Nanobody variants against a death-on-curing family toxin

The target is a type II toxin-antitoxin system death-on-curing family toxin from unclassified Candidatus Dependentiae.

Target sequence: MTKSIKFLQAKEILEIHKNIIETYGGALGIRSNHLFLSAIAQPEFKIQNKYVHKNIYLMTAAYLFHLIKNHPFVDGNKRTSVASALLFLTINKTKINITEKQLTELSLKTATTKITKEKIAAILKK

Starting nanobody, numbered sequentially rather than by an antibody scheme: QVQLQESGGGLVQAGGSLTLSCAVSGLPLSNAILGWFRQAPGKEREFVAAIRWSDGSTYYTDSVKGRFTISRDNAKNTVFLQMNSLKPEDTAVYYCAAKDASPSPLPRSLRFYLYWGQGTQVTVSS

The predicted pose of the binder on its target:
């Protein structure tokens, strides 16, 4: 049976953002709707009917990377990006061995360095 | 294969008490969070309470704090919601739900709960 990949809808990520702000504080809201929509479109993007991100770990890395780099929210961008990546894995029934603390460290590295999506995906796969 | 089965709902007068139960099968609970959500007619499903199975940590929405208590029975793979001082505003269908605790940032977010029961009706009359 061919397995179709379930991608996150904008409303799901916005609900995650709201819950992040309610839990950890900060200002609720989108700084740039354009940058938000651009970021969440990347994981499912296709060229010539083929996913640019060729496996679930690269797609997960794309959620983390593009939400962090595009910085679409007023606050909570790193936490929302980590939670979105985790939700994507969850709805696709994919487990990873990395802890929440390690994901937080990875999100900071993503925000502050030139780490590639391929390196992020490799870390998630282990 | 995973089943969550709620019981204990019913009709109760305001000020009264009910205990809801949720029996869980087909899911290892050692790394799970079990939650209760509710949905009143015409409203969105909302978080009520959750418990992290591994350490017993509990989480409550503000409107039920001091009145509701979530607990677990490790031997029976069962989570409970003790509802005291019930108000008509507590009238809803109550759903049991389960999620993986790790890596997961939010016990309150319904989007992370992969497994859901069918719900049990609680009606509080004045």
């Amino acid at each position: 049976m061919t397995k179709s990949i379930k991608f996150l809808q904008a409303k799901e990520i916005l609900e995650i953002h709201k819950n992040i702000i309610e839990t950890y504080g900060g200002a609720l809201g989108i700084r740039s709707n354009h940058l938000f929509l651009s970021a969440i479109a990347q994981p499912e993007f296709k060229i010539q009917n083929k996913y640019v991100h060729k496996n679930i770990y690269l797609m997960t890395a794309a959620y983390l990377f593009h939400l962090i780099k595009n910085h679409p929210f007023v606050d909570g961008n790193k936490r929302t990006s980590v939670a979105s990546a985790l939700l994507f894995l969850t709805i696709n029934k994919t487990k990873i061995n990395i802890t929440e603390k390690q994901l937080t460290e990875l999100s900071l590295k993503t925000a502050t360095t030139k780490i590639t999506k391929e390196k992020i995906a490799a870390i998630l796969k282990k | 294969q995973v089943q969550l089965q709620e019981s204990g709902g019913g009709l109760v007068q305001a000020g009264g008490s009910l205990t809801l139960s949720c029996a869980v099968s087909g899911l290892p609970l050692s790394n799970a969070i079990l939650g209760w959500f509710r949905q009143a007619p015409g409203k969105e499903r909302e978080f009520v309470a959750a418990i992290r199975w591994s350490d017993g940590s509990t989480y409550y929405t503000d409107s039920v704090k001091g009145r509701f208590t979530i607990s677990r029975d490790n031997a029976k793979n069962t989570v409970f919601l003790q509802m005291n001082s019930l108000k008509p505003e507590d009238t809803a269908v109550y759903y049991c739900a389960a999620k993986d605790a790790s890596p997961s940032p939010l016990p309150r977010s319904l989007r992370f709960y992969l497994y859901w029961g069918q719900g049990t009706q609680v009606t509080v009359s004045s």

All structures and outcomes here are computed predictions, not measurements, and real binding may differ.

1. The starting nanobody has no reliable placement on the target, so its contacts are unknown. What does P103->R/R108->Q/R111->K do in its CDR3 loop? Result: The variant is predicted to diminish binding. Its placement is also uncertain, and the starting sequence remains the working design.

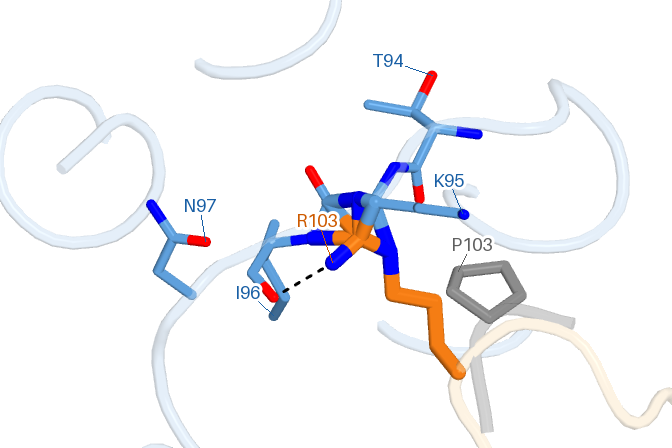
P103->R near target T94, K95, I96 and N97, with the old binder overlaid on the new pose, the old side chain gray, the new orange and target residues blue. Each close-up shows one of several predicted models, with close polar atoms joined by dashes; the description keeps to bonds found in a majority of the models.

2. What follows from A101->Y, which replaces a small CDR3 side chain with an aromatic one? Result: Predicted binding is about the same. No dependable pose emerges, and the change is not kept.

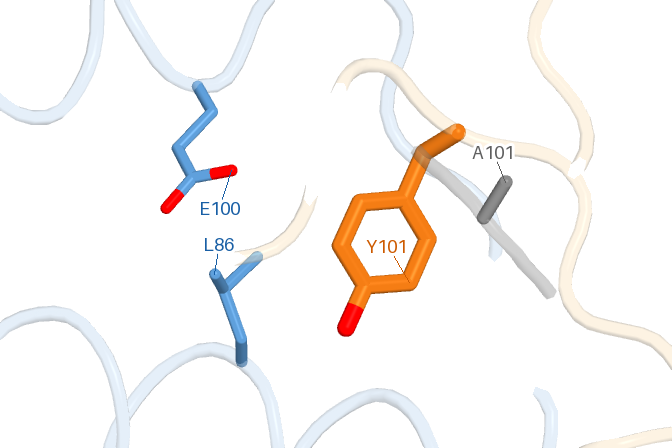
A101->Y with target L86 and E100.

3. How does P103->Y, trading a rigid CDR3 proline for tyrosine, fare? Result: This variant is expected to be a weaker binder and is dropped. There are no trustworthy contacts to explain why.

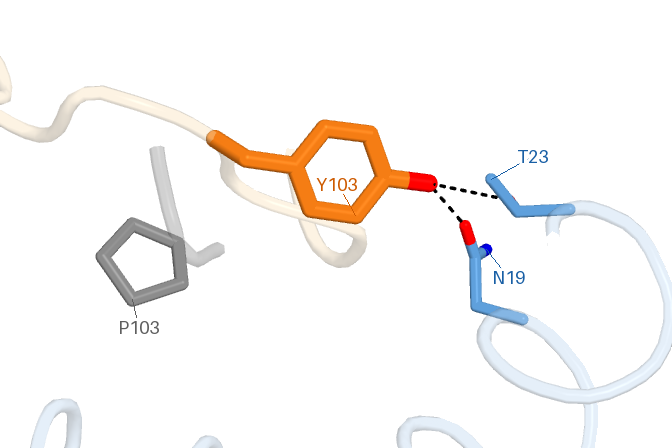
P103->Y with target N19 and T23, the old binder overlaid on the new pose.

4. What about P103->A/P105->L/L110->V, which removes two CDR3 prolines and shortens a leucine? Result: The changes are predicted to diminish binding. A looser loop could contribute, but the pose stays unresolved and no single change can be blamed.

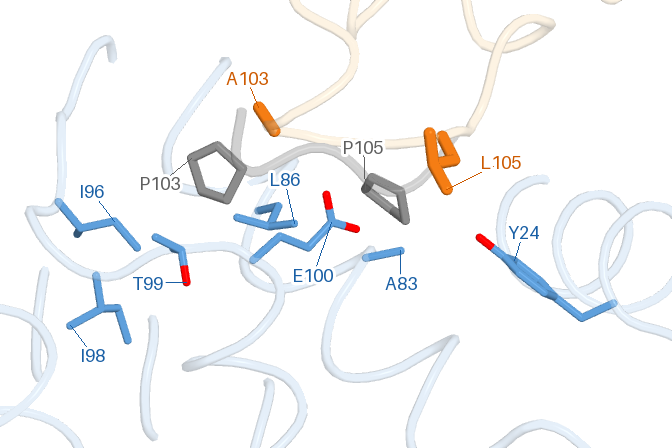
P103->A/P105->L with target residues including Y24, A83, L86 and E100.

5. How does the chemically conservative CDR3 set S109->T/R111->K/F112->Y compare? Result: A weaker binder is expected, again without a placement firm enough to interpret.

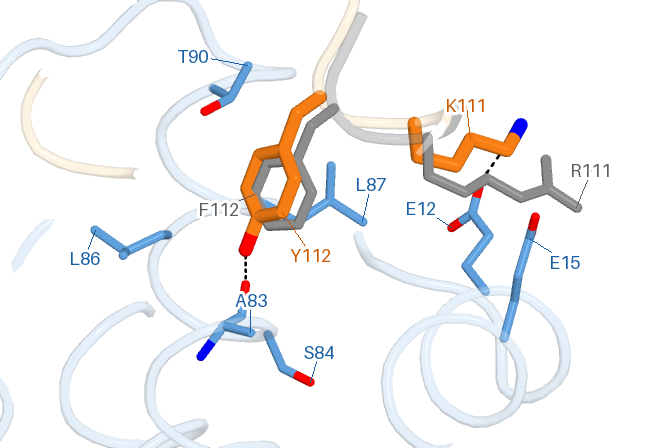
R111->K/F112->Y with target residues including E12, L86, L87 and T90.

6. P103->Y/S104->P/L114->R moves a proline one step along CDR3 and adds an aromatic ring and a positive charge. What happens? Result: The combination is predicted to diminish binding. Contacts remain uncertain, and the starting sequence is still the working design.

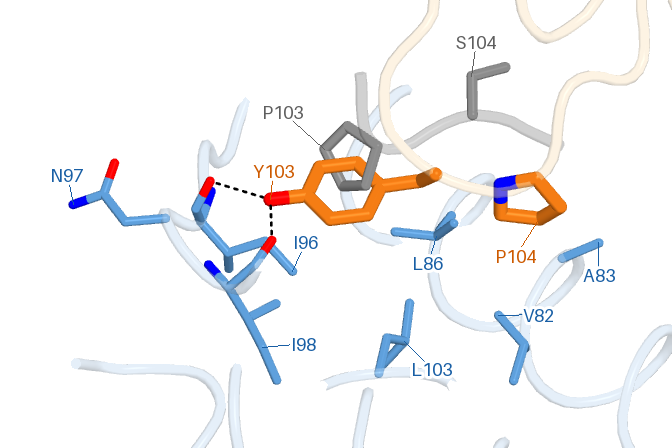
P103->Y/S104->P with target residues including V82, L86 and I96.

7. What if A101->Y returns as part of A101->Y/R108->G/S109->N, all in CDR3? Result: The modelled interface improves, and this becomes the working design. A credible pose appears, with binder Y101 against target K95 and binder N109 hydrogen-bonded to target N19. Binder G108 makes no lasting contact. Since the tyrosine alone makes little difference, one or both of the other changes seem necessary, perhaps by letting the loop bend differently.

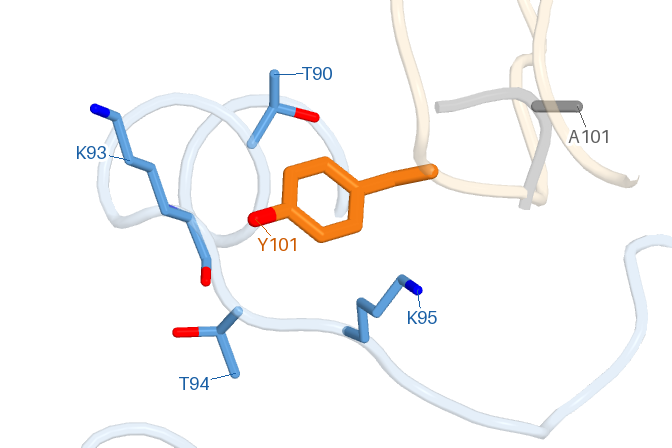
A101->Y with target T90, K93, T94 and K95, the old binder overlaid on the new pose.

8. In CDR3, D100 now grazes target K95, F112 rests on target L86 and L87, and L114 meets target T90. What does D100->N/F112->L/L114->N do? Result: The modelled interface deteriorates sharply, and the variant is discarded. The binder loses its defined placement. Reduced nonpolar packing against the target helix is a plausible cause, though the three effects cannot be separated.

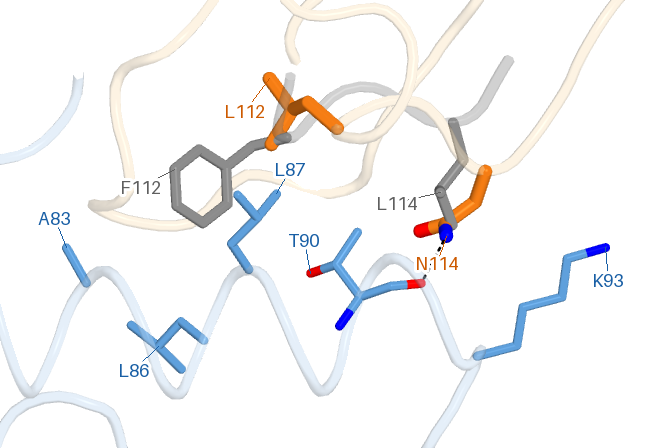
F112->L/L114->N with target L86, L87, T90 and K93.

9. Binder K99, at the start of CDR3, has no consistent target contact. What comes of K99->N? Result: The change is predicted to boost binding and joins the working design. N99 only brushes target T90, but binder Y101 gains packing with target L86 and I96, and the backbone of binder P105 hydrogen-bonds to target Y24. The shorter, neutral side chain probably helps the rest of the loop settle.

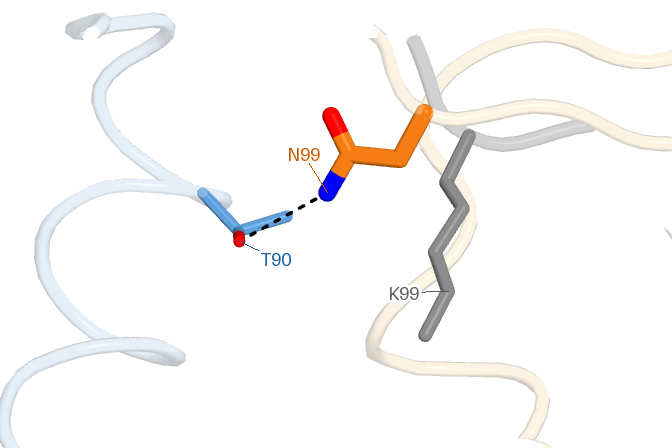
K99->N with target T90.

10. With binder N99 lightly touching target T90, what is the effect of N99->D? Result: A much weaker binder is expected, so N99 stays. The light touch persists, while binder Y101 loses target L86 and gains a hydrogen bond to the backbone of target I96. Asparagine outperforms both lysine and aspartate, suggesting that this position tolerates charge poorly.

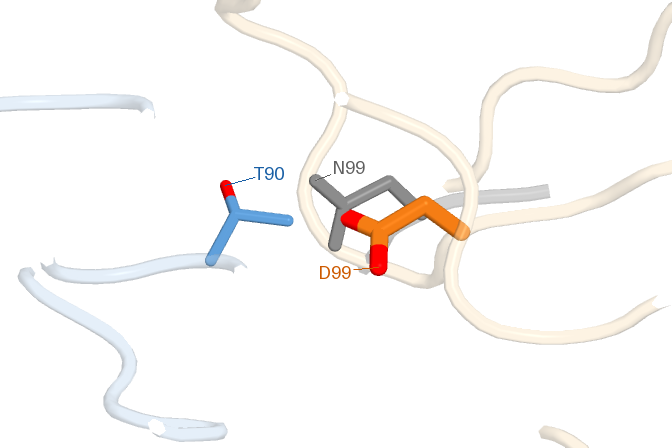
N99->D with target T90.

11. Binder N109 hydrogen-bonds to target N19. How does N109->Y fare? Result: The modelled interface holds about level, and N109 is retained. The tyrosine lies against target E15 and hydrogen-bonds to it, but binder Y101 loses packing with target L86 and I96, as does binder R111 with target E12. Gains and losses appear to cancel.

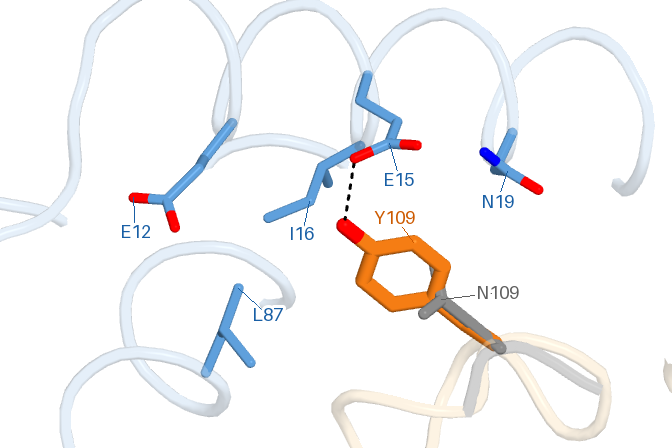
N109->Y with target residues including E12, E15 and N19.

12. Binder F112 sits against target A83, L86 and L87. What does F112->E bring? Result: It is predicted to diminish binding greatly and is rejected. The glutamate only skims target L87 and T90, and the pose shifts. Binder L106 and N109 find contacts around target E12, while binder Y101 loses target I96 and binder P105 loses target Y24 and A83. A carboxylate is probably a poor partner for this nonpolar patch.

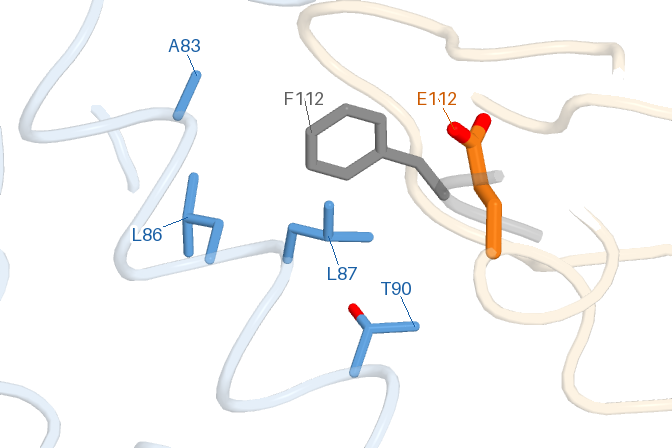
F112->E with target A83, L86, L87 and T90.

13. Binder P103 leans on target E100. What happens with P103->Q? Result: The modelled interface deteriorates severely, and the proline stays. The binder can no longer be placed reliably. A flexible polar side chain may supply neither the shape nor the packing needed here, but no contacts are available to confirm that.

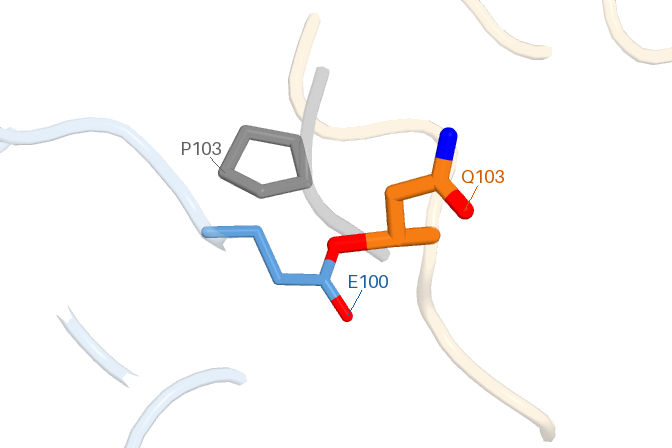
P103->Q with target E100.

14. What if the same proline beside target E100 takes a branched nonpolar side chain, P103->I? Result: This variant is expected to be a far weaker binder and is set aside. I103 reaches target V82, L86 and E100, and its backbone hydrogen-bonds to that glutamate. The pose moves, bringing binder R111 onto target I91 but parting binder P105 from target Y24, A83 and L86. Local gains seem to be outweighed by disruption further along the loop.

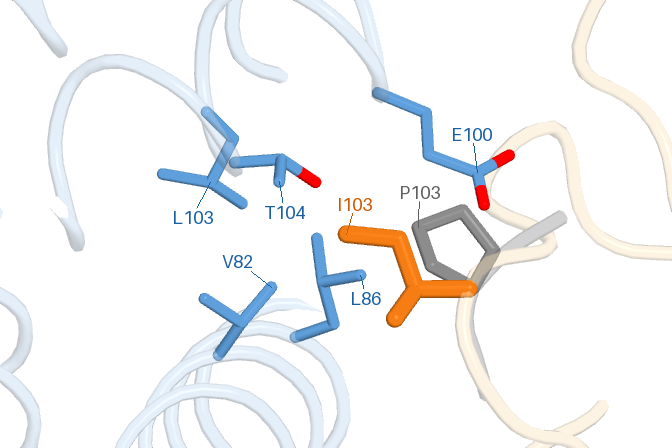
P103->I with target V82, L86 and E100, the old binder overlaid on the new pose.

15. Binder P28 in CDR1 has no stable contact, while binder P103 meets target E100 and binder L114 now meets target K93. How does P28->T/P103->Y/L114->A compare? Result: The set is predicted to boost binding and becomes the working design. Binder Y103 spans target L86, E100 and L103. Binder A114 grazes target T90 and K93, binder T28 stays unengaged, and binder Y101 loses target I96. The new ring may drive the gain, though it is not tested alone here. Its poor showing in variants 3 and 6 suggests that any benefit depends on the surrounding sequence.

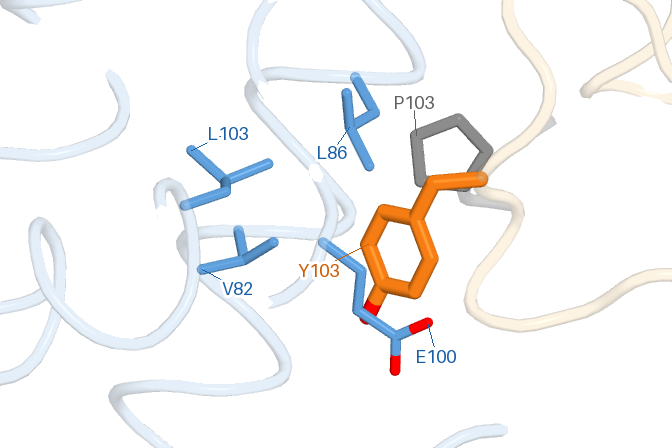
P103->Y with target V82, L86, E100 and L103.

16. Binder P107, midway along CDR3, makes no persistent target contact. What does P107->A do? Result: The modelled interface improves greatly, and the change is carried forward. A107 has no steady contact either, but the pose shifts. Binder Y101 regains target I96 and hydrogen-bonds to the backbone of target I98 and E100, while binder P105 gives up its hydrogen bond to target Y24 and its packing with target A83 and L86. Removing proline's backbone constraint may let the loop seat Y101 better.

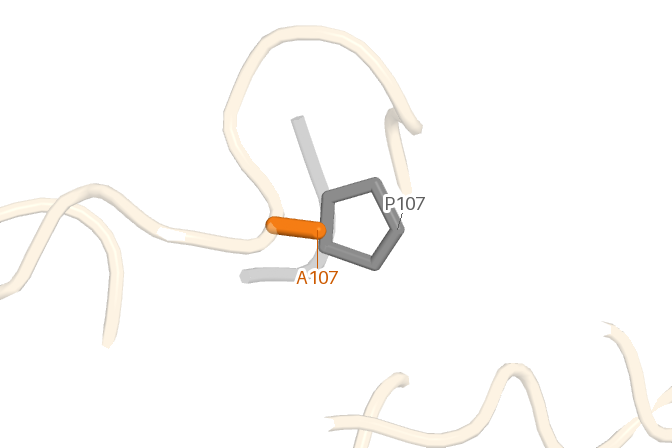
P107->A, with no target residue near enough to draw.

17. Binder Y103 now covers target V82, A83, L86 and E100. What is the effect of Y103->L? Result: A much weaker binder is expected, so the tyrosine remains. Leucine keeps these contacts except target V82, and binder N109 picks up target L87. A broad aromatic ring probably fills this surface better, although the small contact difference only partly explains so large a drop.

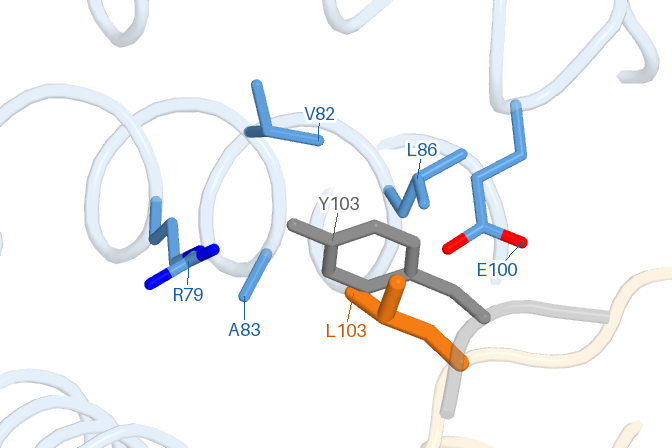
Y103->L with target R79, V82, A83, L86 and E100.

18. Binder F112 now presses against target L86 and T90. How does F112->L fare on its own? Result: It is predicted to diminish binding sharply and is not kept. L112 contacts target L86 and L87, binder Y101 reaches target L103, and the backbone of binder S104 hydrogen-bonds to target E100. However, the salt bridge from binder D100 to target K95 gives way to simple packing, and binder P105 and L106 lose target I20 and I16, respectively. With glutamate also disfavored, this position seems to need phenylalanine's size and shape as well as its nonpolar character.

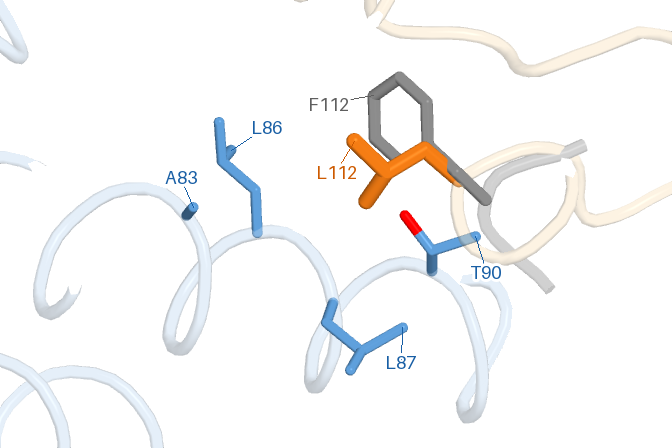
F112->L with target A83, L86, L87 and T90.

The best design overall is variant 16, which carries P28->T/K99->N/A101->Y/P103->Y/P107->A/R108->G/S109->N/L114->A. Its interface is modelled with confidence, and it is expected to be a far stronger binder than the starting nanobody.

Final sequence: QVQLQESGGGLVQAGGSLTLSCAVSGLTLSNAILGWFRQAPGKEREFVAAIRWSDGSTYYTDSVKGRFTISRDNAKNTVFLQMNSLKPEDTAVYYCAANDYSYSPLAGNLRFYAYWGQGTQVTVSS

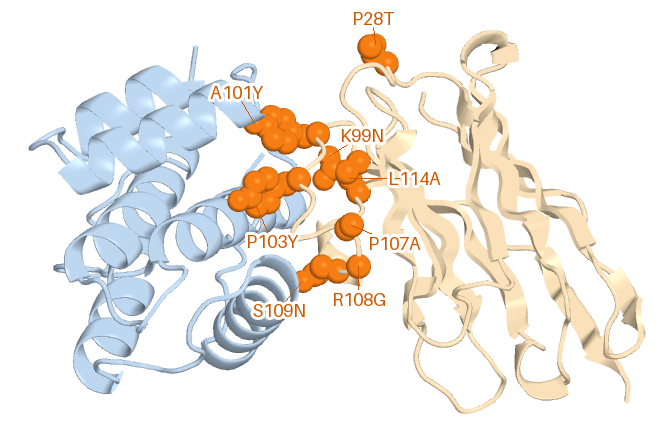
The final complex, with the target pale blue, the binder pale orange and side chains that differ from the start as orange spheres.

For this target, the predictions favor a CDR3 that lays aromatic side chains around target L86. Binder Y103 and F112 cover that helix, while binder Y101 also reaches target I96 and hydrogen-bonds to the backbone of target I98, T99 and E100. Smaller nonpolar residues extend the patch, with binder P105 on target I20 and Y24, and binder L106 on target I16 and A83.

Polar contacts complete the modelled interface. Binder R52 in CDR2, D100 and R111 form salt bridges with target E100, K95 and E12, respectively, and binder Y115 hydrogen-bonds to target K95, although none of these binder positions is tested alone. The predictions also favor neutral asparagine at binder position 99, where it hydrogen-bonds to target T90, and alanine over proline at binder position 107. In the binder, they argue against lysine or aspartate at 99, glutamine, isoleucine or leucine at 103, and glutamate or leucine at 112.